# Side-chain swaps in a nanobody against an Hpt domain-containing protein

The target is an Hpt domain-containing protein from *Succinimonas amylolytica*.

Target sequence: MITVQKLNYFGADVSSGLRRCSGMADFYLEMVTKVLDDTPRFDELEQAVKEGRLHEAFEIAHSLKGVYANLSLEPVLAPISRITEMLRREEPGDYDTLIQEIREKHAELCALARED

Starting nanobody, numbered sequentially along the chain: QVQLVESGGGLVQAGGSLRLSCAASGRTISLFLSGWFRQAPGKEREFVAAILGSGGSTYYADSVKGRFTISRDNAKNTVYLQMNSLKPEDTAVYYCAAITGFEGVGLLGEGYAYWGQGTQVTVSS

All structures and outcomes described here are computed predictions, plausible but not verified by measurement.

## 1. S54R + G104S

Swapping S54R + G104S, in the binder's CDR2 and CDR3, leaves predicted binding about the same. Neither design can be placed reliably on the target, so there are no contacts to interpret. The starting design remains the reference, the best design so far, on which each trial is built.

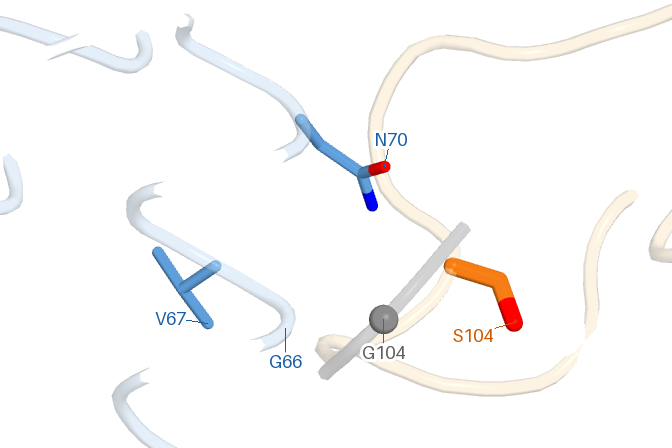
G104S near target G66, V67 and N70, with the old side chain in gray, the new one in orange and target residues in blue. Here and below, any dashes link polar atoms that lie close in one sampled model; some don't hold up in repeat predictions, and the text doesn't count them.

## 2. L33I + Y59E

The CDR1 and CDR2 pair L33I + Y59E ranks worse and is dropped. One swap shifts a hydrophobic branch, while the other replaces an aromatic ring with an acid. The binding geometry is still uncertain, and neither swap can be singled out.

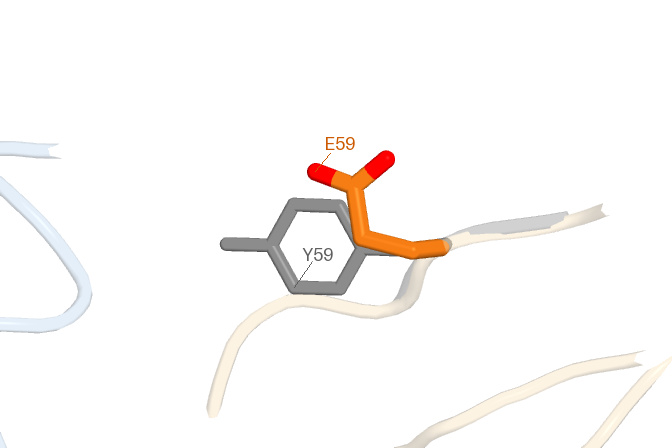
Y59E, with the old binder laid onto the new pose and no target residue close enough to draw.

## 3. Y59V

With Y59V alone, computed binding goes down, so tyrosine stays. No dependable contacts explain the loss, but it suggests that a small branched side chain is a poor substitute for the ring.

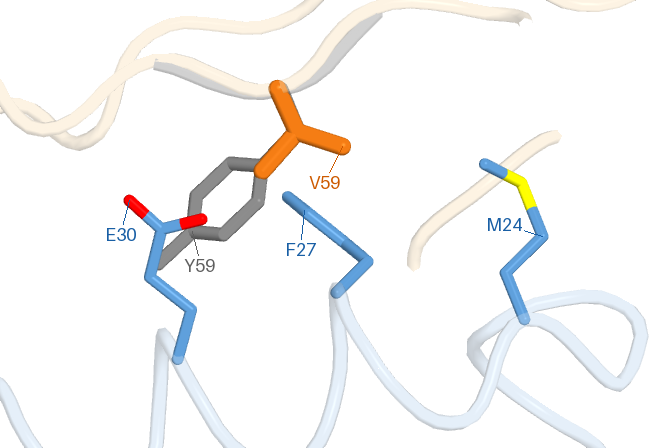
Y59V near target M24, F27 and E30, with the old binder laid onto the new pose.

## 4. G109P + G111S

G109P + G111S in CDR3 makes the modelled interaction far stronger, and this design becomes the reference. The nanobody now adopts a well-defined position, although neither new residue makes consistent contact with the target. Replacing flexible glycines, particularly with proline, restricts a backbone and may hold this loop in a shape suited to the target. The contributions of the two swaps cannot be separated.

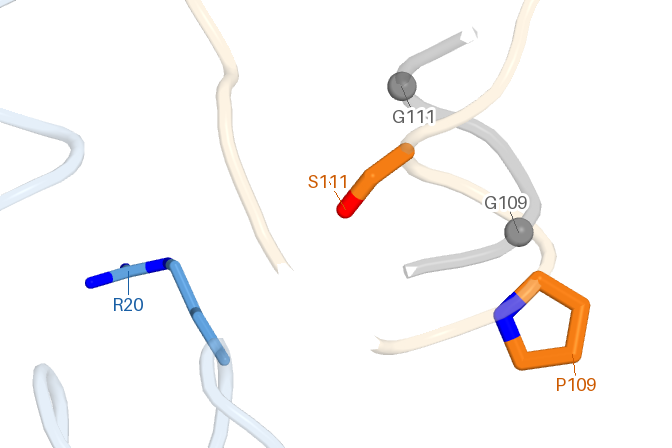
G109P + G111S, shown with target R20.

## 5. L33M

Predicted binding is far weaker with L33M in CDR1, and the swap is discarded. Both leucine and methionine rest against target F27, so the contacts do not explain the loss. Branched leucine may fit that ring better than the longer, more flexible methionine.

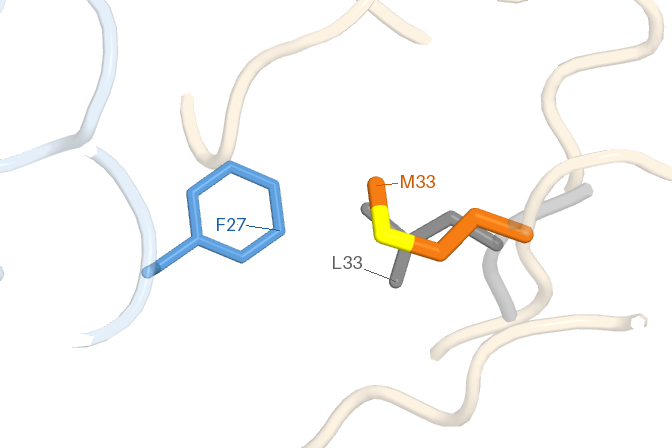
L33M beside target F27.

## 6. G106S

The CDR3 swap G106S ranks worse than the reference. Glycine only grazes target R20 and F27, whereas serine hydrogen-bonds to the R20 backbone. Binder E103 and L107 also gain backbone hydrogen bonds, to target N70 and S22 respectively.

However, binder F102, E103 and L108 lose their respective packing against target L71, V67 and S22. The added bonds apparently do not compensate for the altered fit of the loop, and glycine is retained.

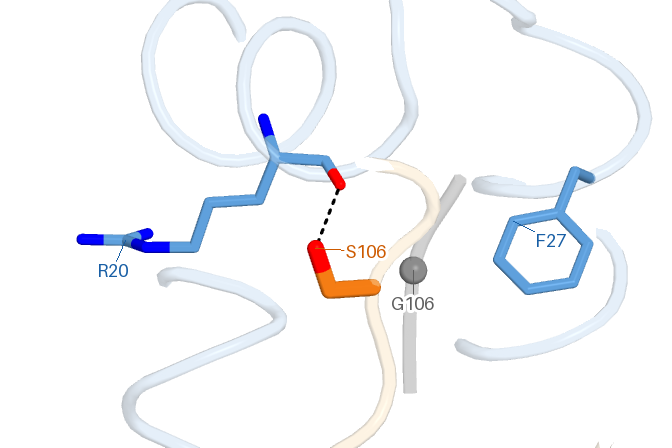
G106S beside target R20 and F27.

## 7. G104H

Computed binding goes up with G104H in CDR3, which joins the reference. Like glycine, histidine makes only marginal contact with target N70, and the changes lie elsewhere. Binder E103 gains a backbone hydrogen bond to target N70, and binder V105 settles against target L71. Meanwhile, binder F32, Y59 and F102 lose packing with target K34, D26 and L71 respectively. The benefit is plausibly indirect, arising from how the neighbouring loop residues sit.

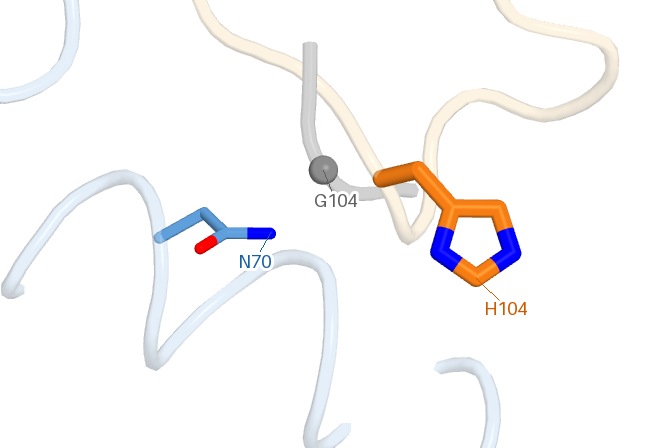
G104H beside target N70.

## 8. Y112F

Y112F strengthens predicted binding and is carried forward. The swap removes a hydroxyl from a CDR3 ring that has no persistent target contact in either form. Binder L107 gains a backbone hydrogen bond to target S22, while binder L108 stops resting against that residue. This suggests a small adjustment of the loop, though the contacts do not show how it arises.

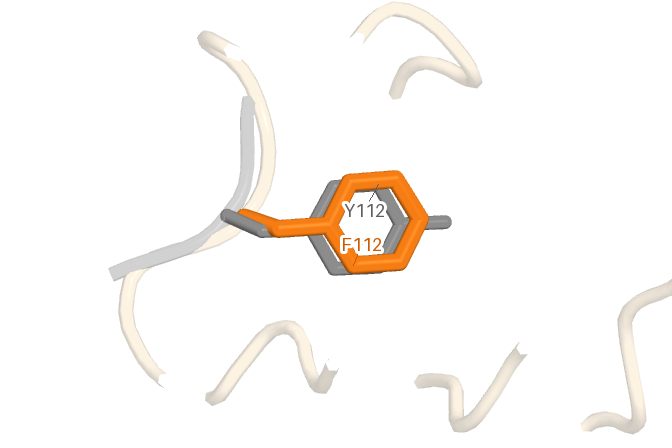
Y112F, with no target residue near enough to draw.

## 9. Y59W

The modelled interaction is essentially unchanged by Y59W, so the reference keeps tyrosine. That residue lies against target D26 and F27 and hydrogen-bonds to target E30. Tryptophan loses the bond but covers more of the helix, spanning D26, F27, E30 and M31, while binder L52 loses contact with M31. The broader packing may offset these losses. Together with Y59V, this suggests that an aromatic face matters more here than the hydroxyl.

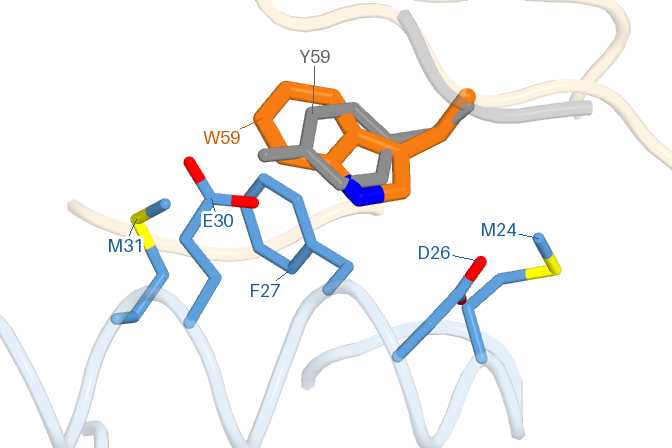
Y59W with target M24, D26, F27, E30 and M31.

## 10. L107Y

L107Y in CDR3 ranks far worse and is rejected. Leucine nestles among target C21, M24 and F27, with backbone hydrogen bonds to target R20 and S22. With tyrosine, the nanobody no longer has a reliable placement. The larger ring and its polar tip probably cannot fit this hydrophobic patch while the backbone stays within bonding distance.

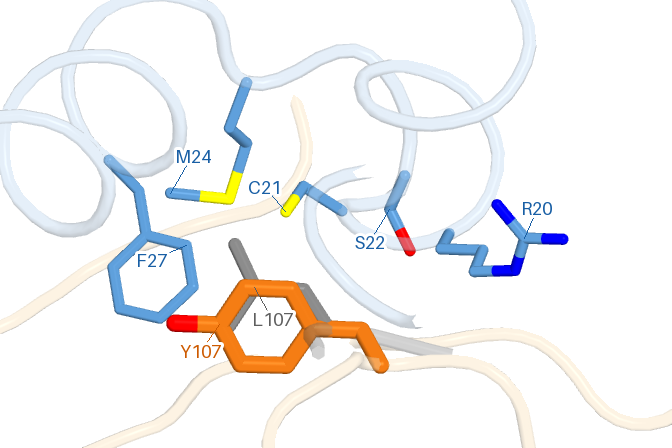
L107Y with target R20, C21, S22, M24 and F27.

## 11. G106E + L107V

Computed binding goes down sharply with G106E + L107V, and the reference stands. Neither new residue keeps a stable target contact, so the packing and hydrogen bonds of binder L107 disappear. The nanobody shifts, and its F102 leaves target M31, K34 and V35 for F27 and a backbone hydrogen bond to N70. Valine may be too short, or glutamate too bulky and charged for the glycine site; the trial cannot distinguish these explanations.

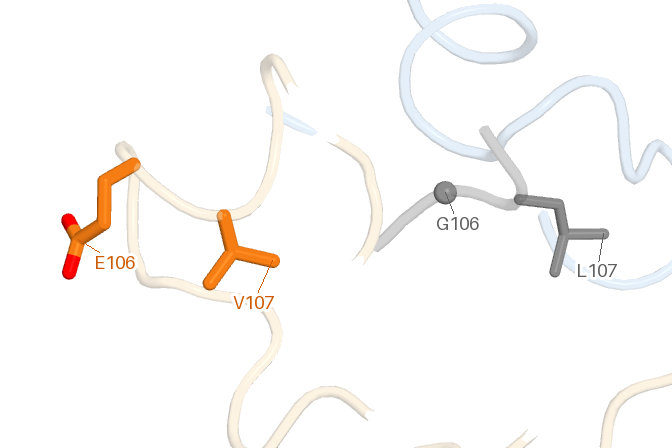
G106E + L107V, with the old binder laid onto the new pose and no target residue within drawing range.

## 12. Y59L + E103V

Combining Y59L + E103V makes predicted binding much weaker, and neither swap is kept. In the reference, binder Y59 engages target D26, F27 and E30, while binder E103 lies against target S63 and forms a backbone hydrogen bond to N70. The variant cannot be positioned with confidence. Losing the aromatic ring, the long polar side chain, or both could be responsible.

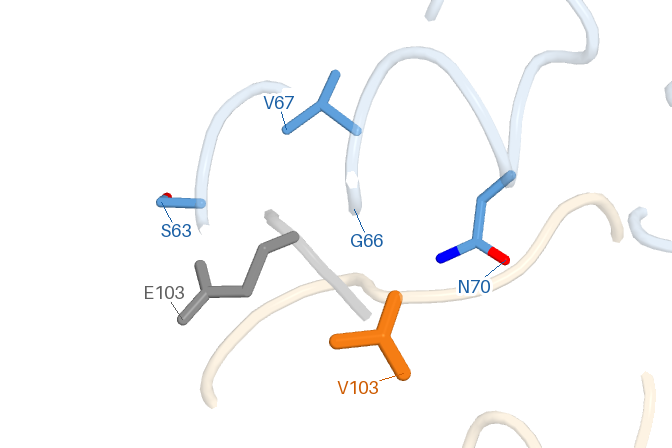
E103V near target S63, G66, V67 and N70, with the variant laid onto the earlier design's pose.

## 13. Y59L + V105I

The modelled interaction gets far weaker with Y59L + V105I, which is set aside. Binder L59 reaches only target M31, giving up the tyrosine's contacts. Binder V105 sits among target F27, M31 and L71, whereas isoleucine meets R20, F27 and N70 and bonds backbone to backbone with R20. The nanobody moves, separating its L52 from target M31 and its F102 from target M31 and K34. Either swap could have disturbed this hydrophobic cluster.

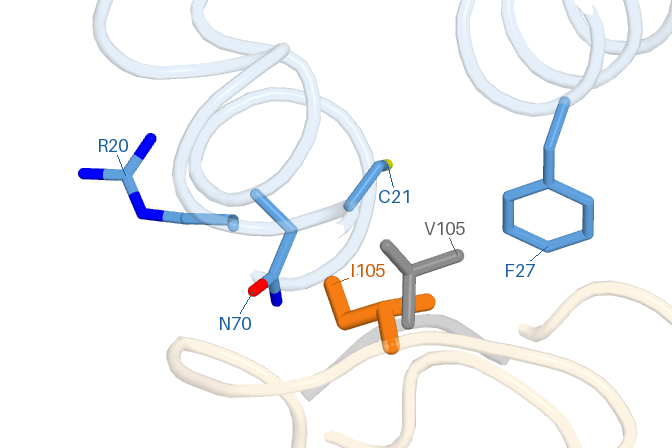
V105I near target R20, C21, F27 and N70, with the old binder laid onto the new pose.

## 14. L33Y + L52V

L33Y + L52V, spanning CDR1 and CDR2, ranks far worse, so both leucines stay. Tyrosine preserves the contact with target F27, but the shortened residue 52 moves from target M31 to F27. Binder F32, E103 and V105 lose packing with target M31, S63 and F27 respectively, although binder L108 regains target S22. Crowding around F27 and poorer coverage of M31 are plausible causes, with neither swap tested alone.

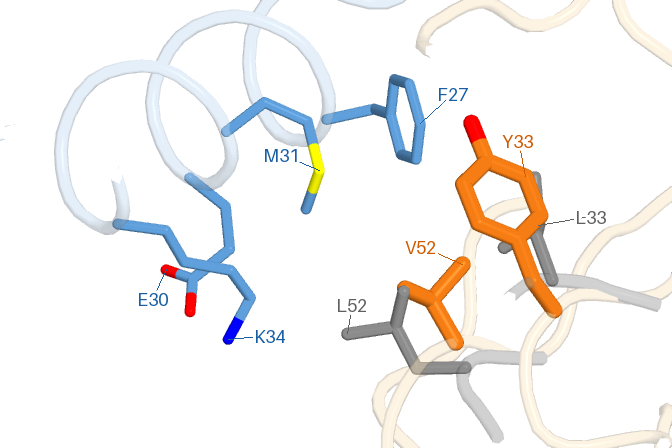
L33Y + L52V with target F27, E30, M31 and K34.

## 15. S57A + Y59R

With S57A + Y59R in CDR2, computed binding falls steeply, leaving the reference unchanged. Both original residues hydrogen-bond to target E30, whereas the variant has no trustworthy binding geometry. Alanine lacks serine's hydroxyl, and arginine, although able in principle to pair with glutamate, lacks tyrosine's ring. Either loss may contribute.

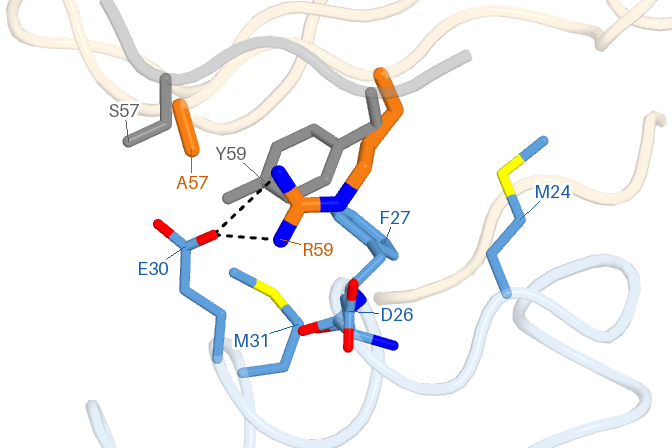
S57A + Y59R with target M24, D26, F27, E30 and M31.

## 16. F32Y

Predicted binding is weaker with F32Y in CDR1, and phenylalanine is retained. Both rings lie against target M31, so the contacts offer no clear explanation. The added hydroxyl may be costly to accommodate beside a nonpolar side chain.

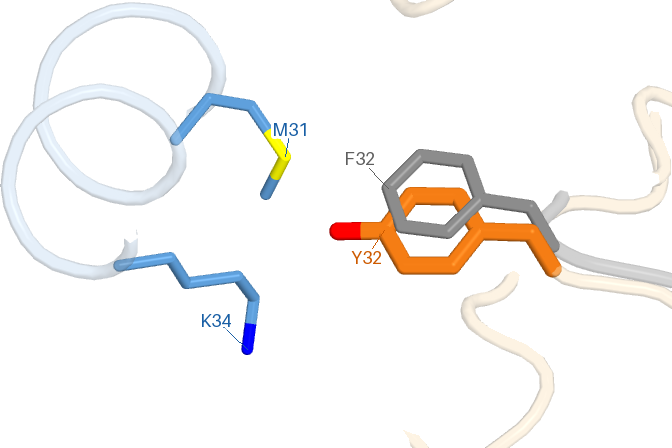
F32Y beside target M31 and K34.

## 17. H104R

H104R ranks far worse and is not adopted. Arginine, like histidine, only brushes target N70, but neighbouring binder E103 loses its packing against target S63. A long, positively charged side chain may unsettle this part of CDR3, although that contact change hardly accounts for so large a drop.

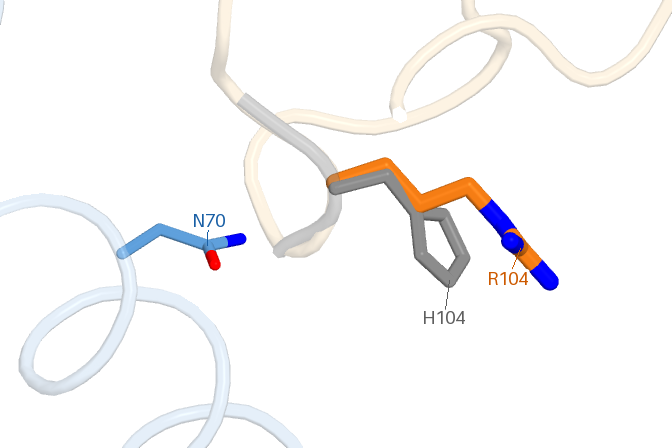
H104R beside target N70.

## The best design and what the target favors

The best design is the reference from trial 8, carrying G104H + G109P + G111S + Y112F. It ranks far better than the start and has a confidently predicted interface.

Final sequence: QVQLVESGGGLVQAGGSLRLSCAASGRTISLFLSGWFRQAPGKEREFVAAILGSGGSTYYADSVKGRFTISRDNAKNTVYLQMNSLKPEDTAVYYCAAITGFEHVGLLPESFAYWGQGTQVTVSS

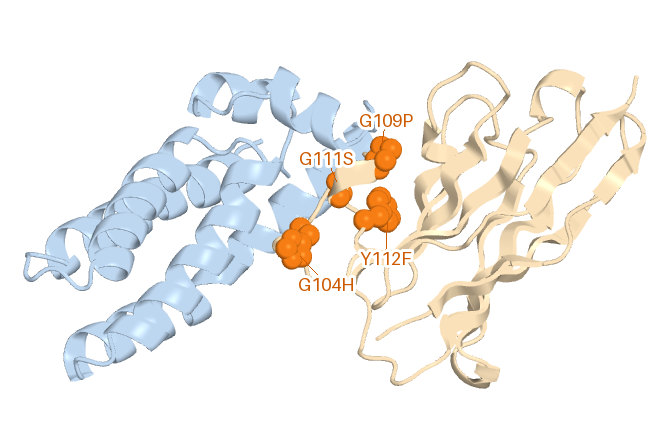
The final complex, with the target in pale blue, the binder in pale orange and side chains that differ from the start as orange spheres.

The predictions favor closely fitted hydrophobic side chains around target F27 and M31. Binder L33 meets F27, binder F32 and L52 meet M31, and binder V105 contacts both, along with target L71. Binder F102 spans target M31, K34, V35 and V67, while framework F47 covers target M24. Binder L107 fills the patch formed by target C21, M24 and F27, and both it and L108 bond to the backbone of target R20.

Polar contacts complete the interface, with binder S57 and Y59 bonding to target E30 and binder E103 making a backbone bond to target N70. Binder position 59 appears to need an aromatic ring, either tyrosine or tryptophan.

The predicted gains all come from CDR3 residues with little or no target contact: H104, P109 with S111, and F112, which probably help shape the loop. The predictions favor keeping these, along with G106 and the leucines at 33, 52 and 107. They disfavor methionine at 33, tyrosine at 32 or 107, serine at 106, arginine at 104 and loss of the ring at 59.